# Mutational analysis of a minibinder against TsaE

The binder covers a mixed surface of TsaE, a bacterial tRNA threonylcarbamoyladenosine biosynthesis protein. Exposed strands and their adjoining loops lie beside a helical region where aromatic and aliphatic side chains mingle with acidic ones. The binder, an 86-residue helical protein, meets this surface with its first and third helices. All structures and binding effects described here are computed rather than measured, and may be mistaken.

Target sequence: MTEWIYQLANDQATESLGRAVALACQGQGIFYLQGQLGAGKTTFARGFIQALGHQGRVKSPTYTLVEPYLLAQSSVYHFDLYRLNDPEELDFLGIRDYLAYPPFVFLIEWPEKGGLYLPRADICLQLSYHEMTARRCTLMANSDQGQKIMQCFLSEYDNVNLI

Starting binder sequence: QNEEEISEEQLERLFSIQYKLLLLLRDPSGLTKEAVDALEKAFNDVESNDNDNGDDAVARRRRRAKPIAYKNIRKLIKKLRKKLSQ

Backbone model:
Amino acid sequence: MTEWIYQLANDQATESLGRAVALACQGQGIFYLQGQLGAGKTTFARGFIQALGHQGRVKSPTYTLVEPYLLAQSSVYHFDLYRLNDPEELDFLGIRDYLAYPPFVFLIEWPEKGGLYLPRADICLQLSYHEMTARRCTLMANSDQGQKIMQCFLSEYDNVNLI
Amino acid sequence: QNEEEISEEQLERLFSIQYKLLLLLRDPSGLTKEAVDALEKAFNDVESNDNDNGDDAVARRRRRAKPIAYKNIRKLIKKLRKKLSQ
């Protein structure tokens, strides 16, 4: 199985999913965060980044397109490509150079803006609205590393929200 | 102010400079020699004050990440100066 669907009742559930995926990835992975504005991409990223040891606010990197979180376990690069003008701008942000120095995590919001200039994801998340306050998250493993992350995640995560 | 807090501020400055240079590349209506010179001076000030010297994993990650940011900023400056010479 390469696809898992979760029902998320509120923002706290979305953050908890981010925490669980972060703990499962052990500081290594490339994650595409897809979904409409307000669907929970940044909420997921906040839970993820805080689970890896960041103590502070997490907001979408509106002004820099990328925000680094250089943590004890890993280097986390949070991208928000919503305002990316041209995919080749990613070359000037150094995305490919950071790939040379594991361990790393890439959390990429709006990855469709980056086209061929993005590294392939290990895991894709699709967040969507479900009713007014709930969200639905589809997790898809897209690589051997993504499958390993999901195996660890499924062994630890309480699947009460799985549908 | 401690060394970690100063290093975090320096990294934030680097990424801010990077974004401002990218904005000039997107919309060259504000592209002047003076604008590029000012951003290059700000970059040189940050680079000349680089003082990451800890043994912990966070310090090592900063020492790895900063040279990458330096290289990318230099690429942007070079590209912008080439546009100015057209």
């Amino acid at each position: 199985m390469t696809e898992w669907i979760y029902q998320l009742a509120n923002d706290q559930a979305t953050e908890s999913l981010g925490r669980a995926v972060a703990l499962a990835c052990q500081g290594q992975g490339i994650f595409y965060l897809q979904g409409q504005l307000g669907a929970g991409k940044t909420t997921f990223a906040r839970g993820f980044i805080q689970a890896l040891g960041h103590q502070g606010r997490v907001k979408s990197p509106t002004y820099t397109l990328v925000e680094p979180y250089l943590l004890a376990q890993s280097s986390v690069y949070h991208f928000d490509l919503y305002r990316l003008n041209d995919p080749e701008e990613l070359d000037f942000l150094g995305i490919r150079d950071y790939l040379a120095y594991p361990p790393f995590v890439f959390l990429i919001e709006w990855p469709e803006k980056g086209g061929l200039y993005l590294p392939r994801a290990d895991i894709c998340l699709q967040l969507s609205y479900h009713e007014m306050t709930a969200r639905r998250c589809t997790l898809m493993a897209n690589s051997d590393q993504g499958q390993k992350i999901m195996q660890c995640f499924l062994s630890e995560y309480d699947n009460v929200n799985l549908i | 102010q401690n060394e970690e807090e100063i290093s975090e501020e320096q990294l934030e400055r680097l990424f801010s400079i990077q974004y401002k240079l990218l904005l000039l590349l997107r919309d060259p209506s504000g592209l002047t020699k003076e604008a590029v010179d000012a951003l290059e001076k700000a970059f040189n000030d940050v680079e000349s004050n680089d003082n990451d010297n800890g043994d912990d994993a966070v310090a090592r990650r900063r020492r790895r990440a900063k040279p990458i940011a330096y290289k990318n900023i230099r690429k942007l400056i070079k590209k912008l100066r080439k546009k100015l010479s057209q």

Each design introduces mutations into the running best, initially the starting binder, and is compared with it. Mutated positions always belong to the binder.

## Y19->H + R26->H + N72->Q

Against the running best, Y19->H + R26->H + N72->Q is predicted to bind more weakly. On helix 1, Y19 lies across target Y63, T64 and L65, whereas histidine reaches only T64. H26 hydrogen-bonds to target N85 and E89 but gives up arginine's salt bridge to E89 and its bond to the R83 backbone. On helix 3, Q72 adds a hydrogen bond to target D97, apparently too little to offset these losses.

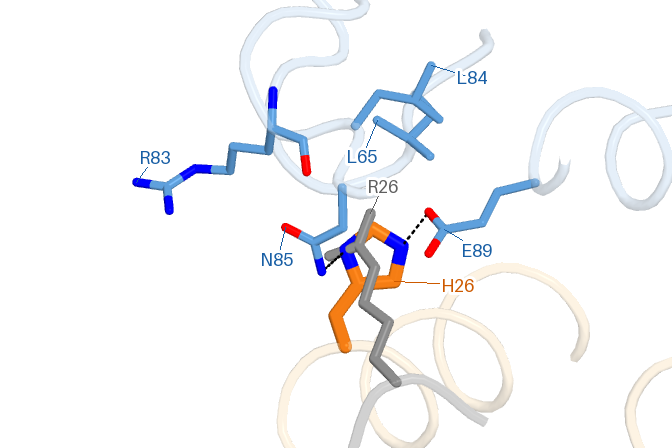
R26->H beside target R83, N85 and E89, with the old side chain gray, the new one orange and target residues blue. Here and below, any dashes link polar atoms that lie close in one sampled model; the description keeps to bonds found in a majority of the models.

## F15->L + Y19->F + V58->E

Owing to F15->L + Y19->F + V58->E, the modelled complex weakens. L15 keeps target P68 but loses V66, and F19 no longer reaches target L65. E58 retains valine's contacts with target L71 and A72, but places a charge against nonpolar side chains. Either the thinner packing or that charge could be responsible.

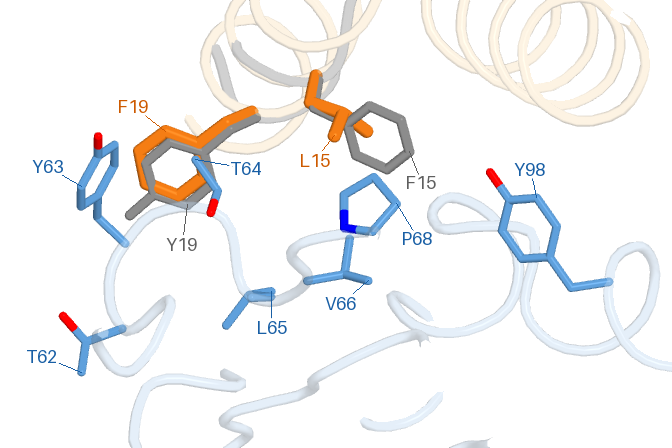
Y19->F and F15->L near target Y63, T64, L65, V66 and P68.

## Y19->M + R61->Y + R64->F + K79->F

Carrying Y19->M + R61->Y + R64->F + K79->F, the binder forms a far weaker predicted interaction than the running best. No reliable placement emerges, so only the old contacts offer clues. Binder R61 hydrogen-bonds to the backbone of target L71, A72 and Q73, an arrangement that tyrosine's rigid ring and lone hydroxyl probably cannot reproduce.

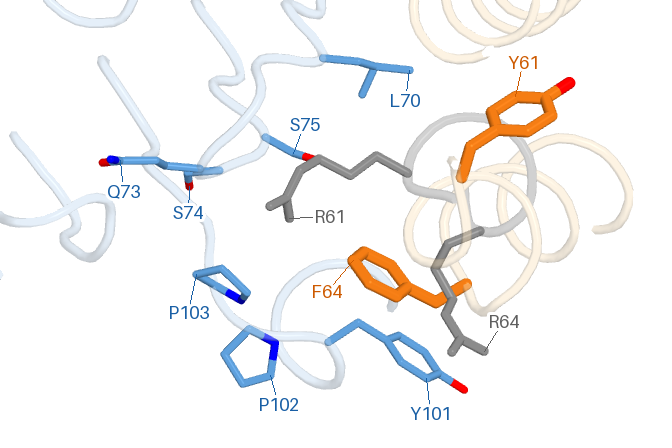
R61->Y and R64->F with target L70, Q73, S74, S75 and Y101.

## A57->K

A57->K is computed to be roughly equivalent to the running best. Both side chains rest against target A72 from helix 3, suggesting that lysine's extra length and charge find no useful partner. The starting binder remains the running best.

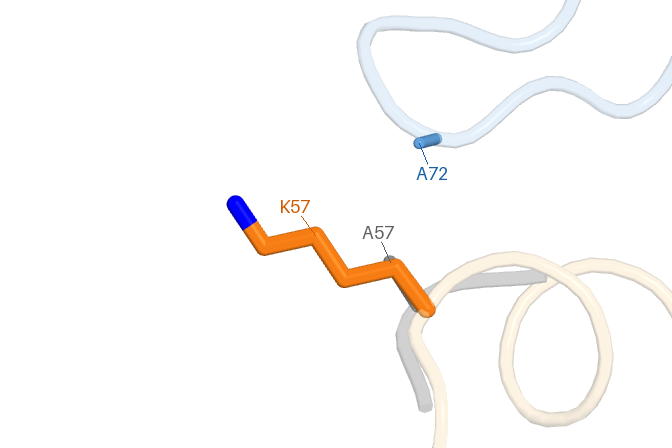
A57->K next to target A72.

## L11->F + F15->M + K71->V

With L11->F + F15->M + K71->V, the predicted complex loosens. F11 covers target P68 and L70 as leucine does, and M15 exchanges target V66 for T64. The clearest loss is on helix 3, where valine cannot maintain K71's salt bridge to target D97, although the accompanying mutations may share the cost.

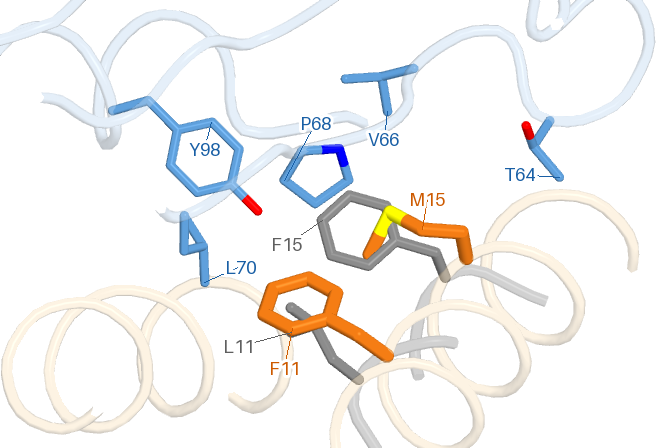
F15->M and L11->F over target T64, V66, P68 and L70.

## R26->L + A57->L + L76->F

Bearing R26->L + A57->L + L76->F, the binder is expected to engage the target much more weakly than the running best. Its position becomes uncertain. Leucine cannot supply R26's salt bridge to target E89, and a ring at binder position 76 may crowd target F92.

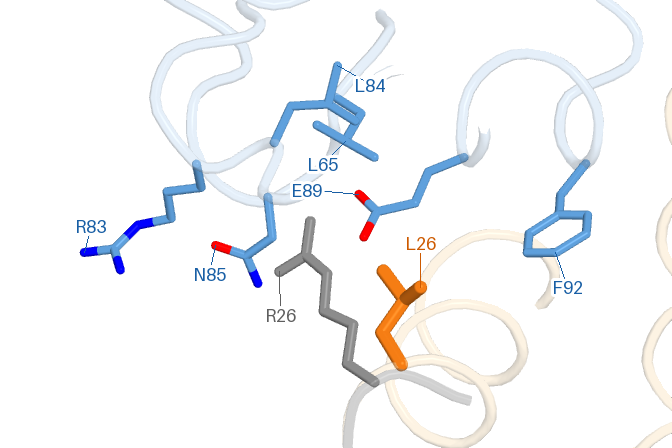
R26->L among target R83, N85, E89 and F92.

## E12->Q + F15->L + Y19->A + L23->Q

Relative to the running best, E12->Q + F15->L + Y19->A + L23->Q gives stronger predicted binding, and all four mutations are carried forward. Binder E12 sits near the like-charged target E67, and glutamine replaces that repulsion with a hydrogen bond. L15 keeps target P68, A19 still meets Y63 and T64, and Q23 grazes Y63, while binder R26 loses its bond to the target R83 backbone. Charge relief is the most plausible gain, though it is not isolated. Evidently, aromatic rings at 15 and 19 are dispensable in this combination.

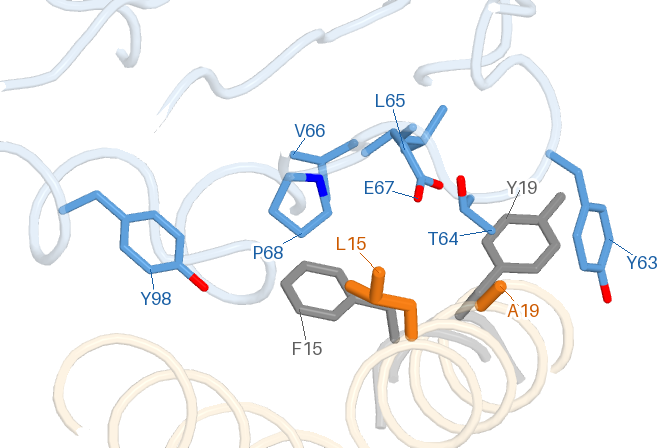
F15->L and Y19->A facing target Y63, T64, L65, V66 and P68.

## R61->K + I68->R + L76->Q

As a result of R61->K + I68->R + L76->Q, the computed complex weakens sharply. No dependable binding arrangement is found. Binder I68 ordinarily packs against target D97, Y98 and Y101, and L76 against F92. Polar replacements probably suit these largely aromatic surfaces poorly, and the contribution of K61 cannot be separated.

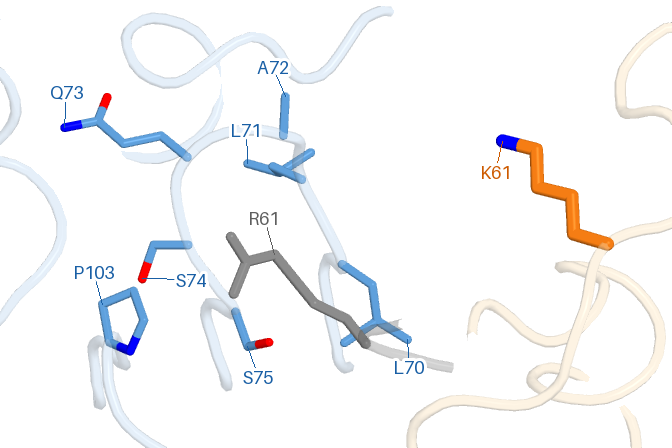
R61->K near the target's L70 to S75 segment, with the variant superimposed on the earlier design's pose.

## K75->A

Carrying K75->A, the binder forms a predicted interaction that about matches the running best. Alanine still touches target F92, so lysine's long chain and charge appear to add little. The mutation is not retained.

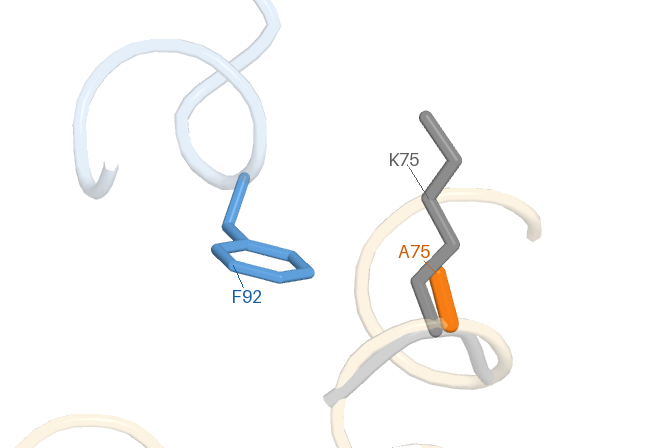
K75->A beside target F92.

## Q12->M + Q18->E + R61->K + K75->P

Compared with the running best, Q12->M + Q18->E + R61->K + K75->P is predicted to be far weaker. The model cannot place the binder with confidence. Methionine forfeits the hydrogen bond to target E67, and E18 puts a charge where glutamine meets target L93. Although position 75 accepts alanine, proline lacks a backbone amide hydrogen and may distort helix 3.

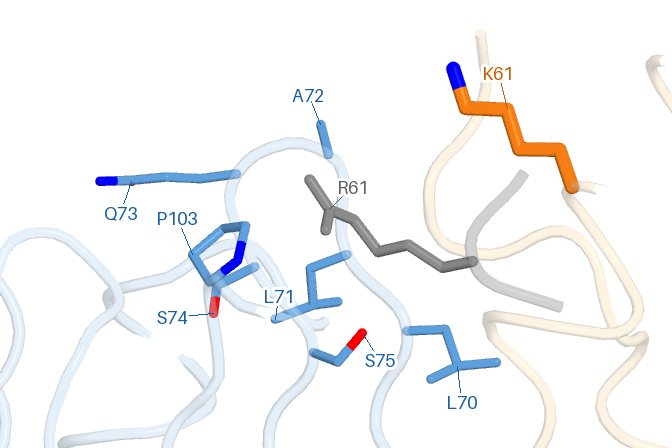
R61->K with target L70 to S75, the variant overlaid on the earlier design's pose.

## A19->Y + L22->N + R26->T + R61->H

Owing to A19->Y + L22->N + R26->T + R61->H, the modelled complex is greatly weakened. Its geometry is unresolved. Binder L22 normally nestles against target E89, F92 and L93, a partly nonpolar site that asparagine would fill poorly. T26 and H61 are probably also too short to replace the arginines' bonds to target E89 and the loop backbone, respectively.

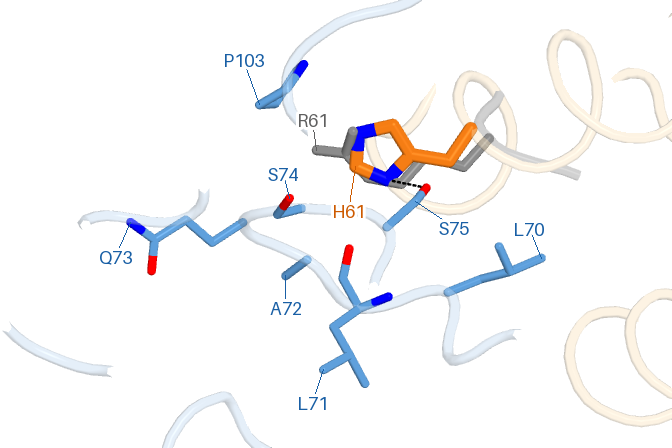
R61->H alongside target L71, A72, Q73 and their neighbours.

## K20->D

With K20->D, the binder forms a stronger predicted interaction than the running best, and the mutation is kept. Lysine on helix 1 only brushes target Y63, whereas aspartate hydrogen-bonds to it. The gain belongs to this mutation alone, and likely reflects the short carboxylate being well placed to accept a bond from tyrosine.

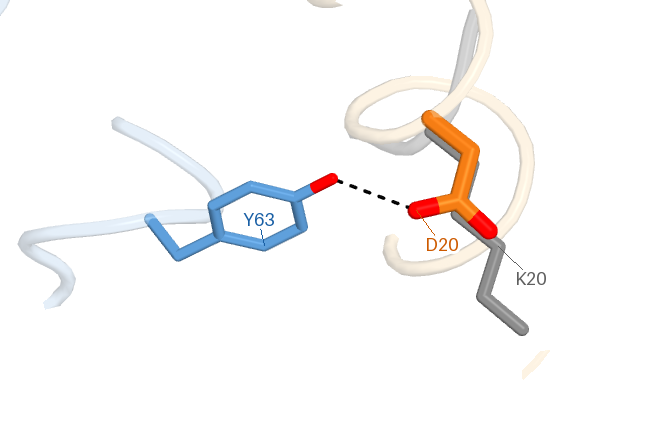
K20->D next to target Y63.

## K41->A + A65->V + A69->L

Against the running best, K41->A + A65->V + A69->L is computed to bind more strongly, and all three mutations are adopted. Binder A65 scarcely reaches target L70 and Y98, while valine packs against both and adds Y77. L69 lightly touches target Y98, and binder N72 gains a hydrogen bond to D97. Position 41, on helix 2, makes no persistent target contact. Better filling of this hydrophobic patch is the likeliest explanation, though no mutation is tested separately.

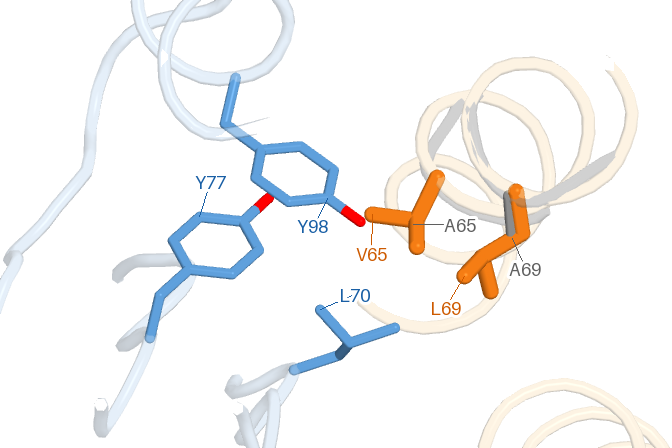
A65->V and A69->L facing target L70, Y77 and Y98.

## R61->N + R64->Y + K71->M + N72->M

Through R61->N + R64->Y + K71->M + N72->M, the predicted complex weakens. N61 touches only target L70 and abandons the loop backbone, while the methionines remove the salt bridge and hydrogen bond to target D97. New contacts, including Y64's hydrogen bond to target S75 and M72's packing against L93 and G94, seem insufficient compensation.

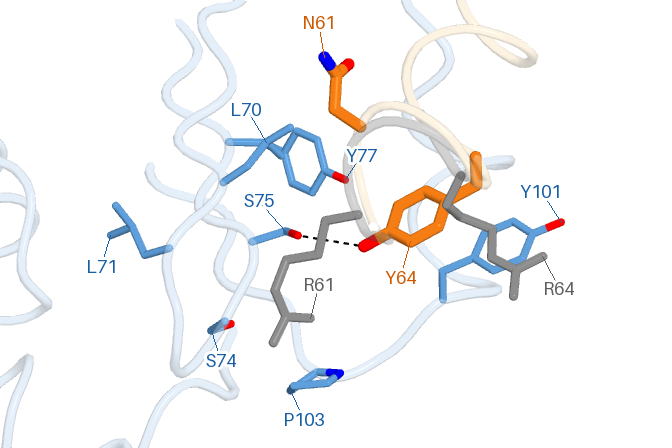
R61->N and R64->Y near target L70, L71, S75 and Y101.

## L25->R + R61->K + K79->T

Carrying L25->R + R61->K + K79->T, the binder is expected to hold the target about as well as the running best, which stays unchanged. R25 forms salt bridges with target D86 and E88, while T79 largely withdraws from F92. K61 preserves backbone hydrogen bonds to target L71 and A72, though not Q73. Lysine can therefore serve here, suggesting that the earlier losses in designs containing it owe much to their other mutations.

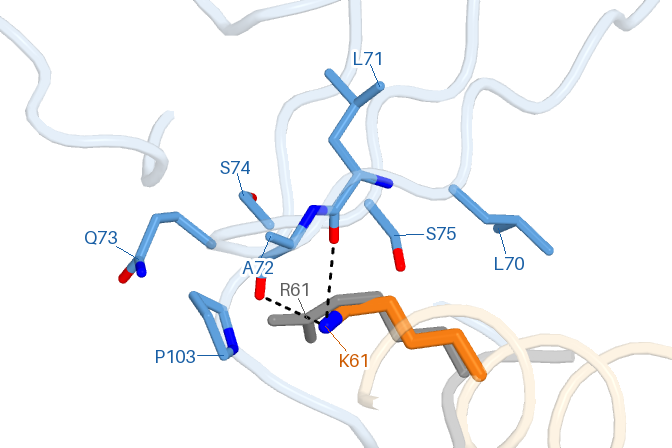
R61->K beside target L70, L71, A72, Q73 and S74.

## S16->V

In predicted binding, S16->V and the running best are about equivalent. Valine on helix 1 gains a glancing contact with target T64, while binder Q23 loses its packing against Y63. The position appears peripheral, and serine stays.

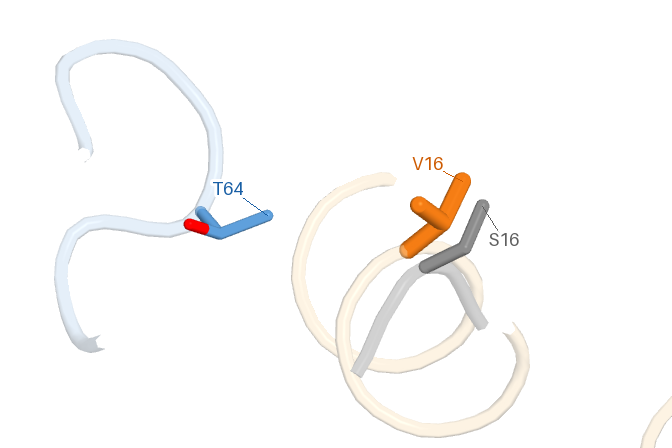
S16->V near target T64.

## L25->R + G30->A + E34->A

With L25->R + G30->A + E34->A, the modelled complex holds much as before, and the mutations are not kept. R25 pairs with target D86, E88 and E89, but binder R26 loses its packing against E89. Positions 30 and 34 make no lasting target contact. The new salt bridges again bring no net benefit, perhaps because solvent already satisfies these charges.

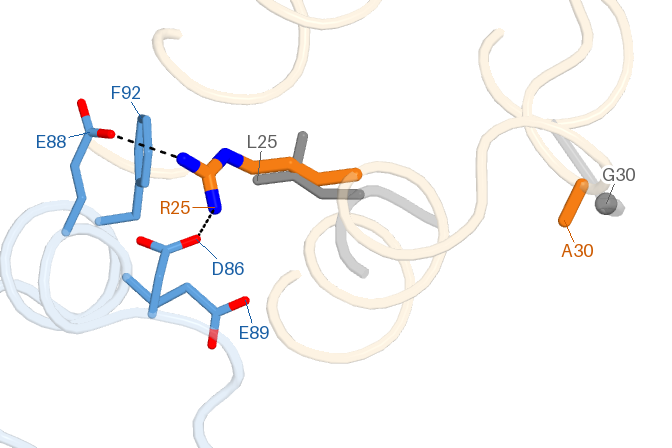
L25->R and G30->A, shown with target D86, E88, E89 and F92.

## L22->I + Q23->H + R61->W + K71->P

Bearing L22->I + Q23->H + R61->W + K71->P, the binder forms a much weaker predicted interaction than the running best. I22 keeps leucine's partners, and H23 only skims target Y63. W61 retains target L70 but none of the loop hydrogen bonds, while P71 loses the salt bridge to target D97 and may bend helix 3. These helix 3 changes probably dominate.

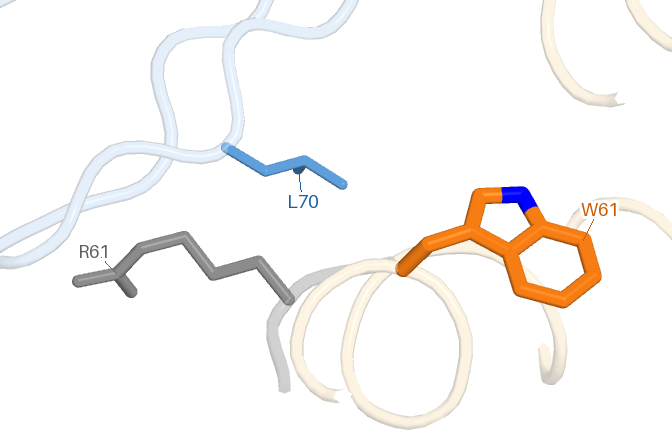
R61->W at target L70, with the previous binder superimposed on the new pose.

## The resulting binder and the preferences of TsaE

The best design overall carries E12->Q + F15->L + Y19->A + K20->D + L23->Q + K41->A + A65->V + A69->L. It is predicted to bind far better than the starting binder, with a confidently modelled interface.

Final binder sequence: QNEEEISEEQLQRLLSIQADLLQLLRDPSGLTKEAVDALEAAFNDVESNDNDNGDDAVARRRRRVKPILYKNIRKLIKKLRKKLSQ

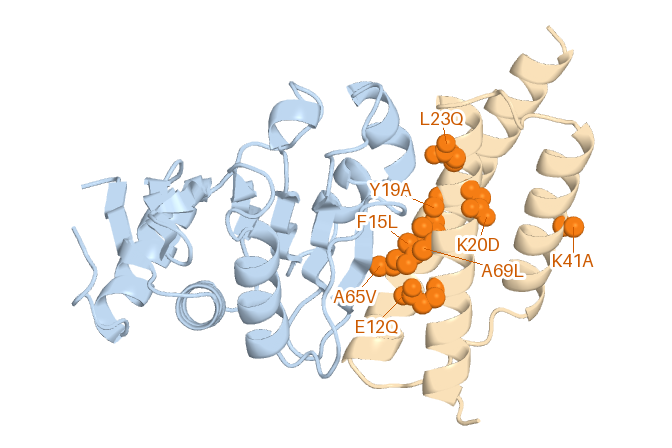
The whole final complex, with the target pale blue, the binder pale orange and side chains that differ from the start as orange spheres.

On helix 1, the predictions favor a neutral hydrogen-bonding residue at 12 opposite target E67, aspartate at 20 for target Y63, an aliphatic side chain at 22 against target F92 and L93, and arginine at 26 for target E89. Leucine at 15 and alanine at 19 suffice in that setting.

On helix 3, they favor a long, basic donor at 61, arginine or possibly lysine, for the target's L71 to Q73 backbone. Aliphatic residues at 65, 68 and 76 suit the surface formed by target L70, Y77, Y98, Y101 and F92, while lysine at 71 and asparagine at 72 engage target D97. Since most mutations occur in groups, these assignments are largely inferred.

Extra charge at binder positions 25 and 57 brings no predicted gain. The models argue against acid facing target E67, polar replacements on the hydrophobic patches, short or aromatic residues at 61, proline within helix 3, and loss of the salt bridges to target E89 and D97.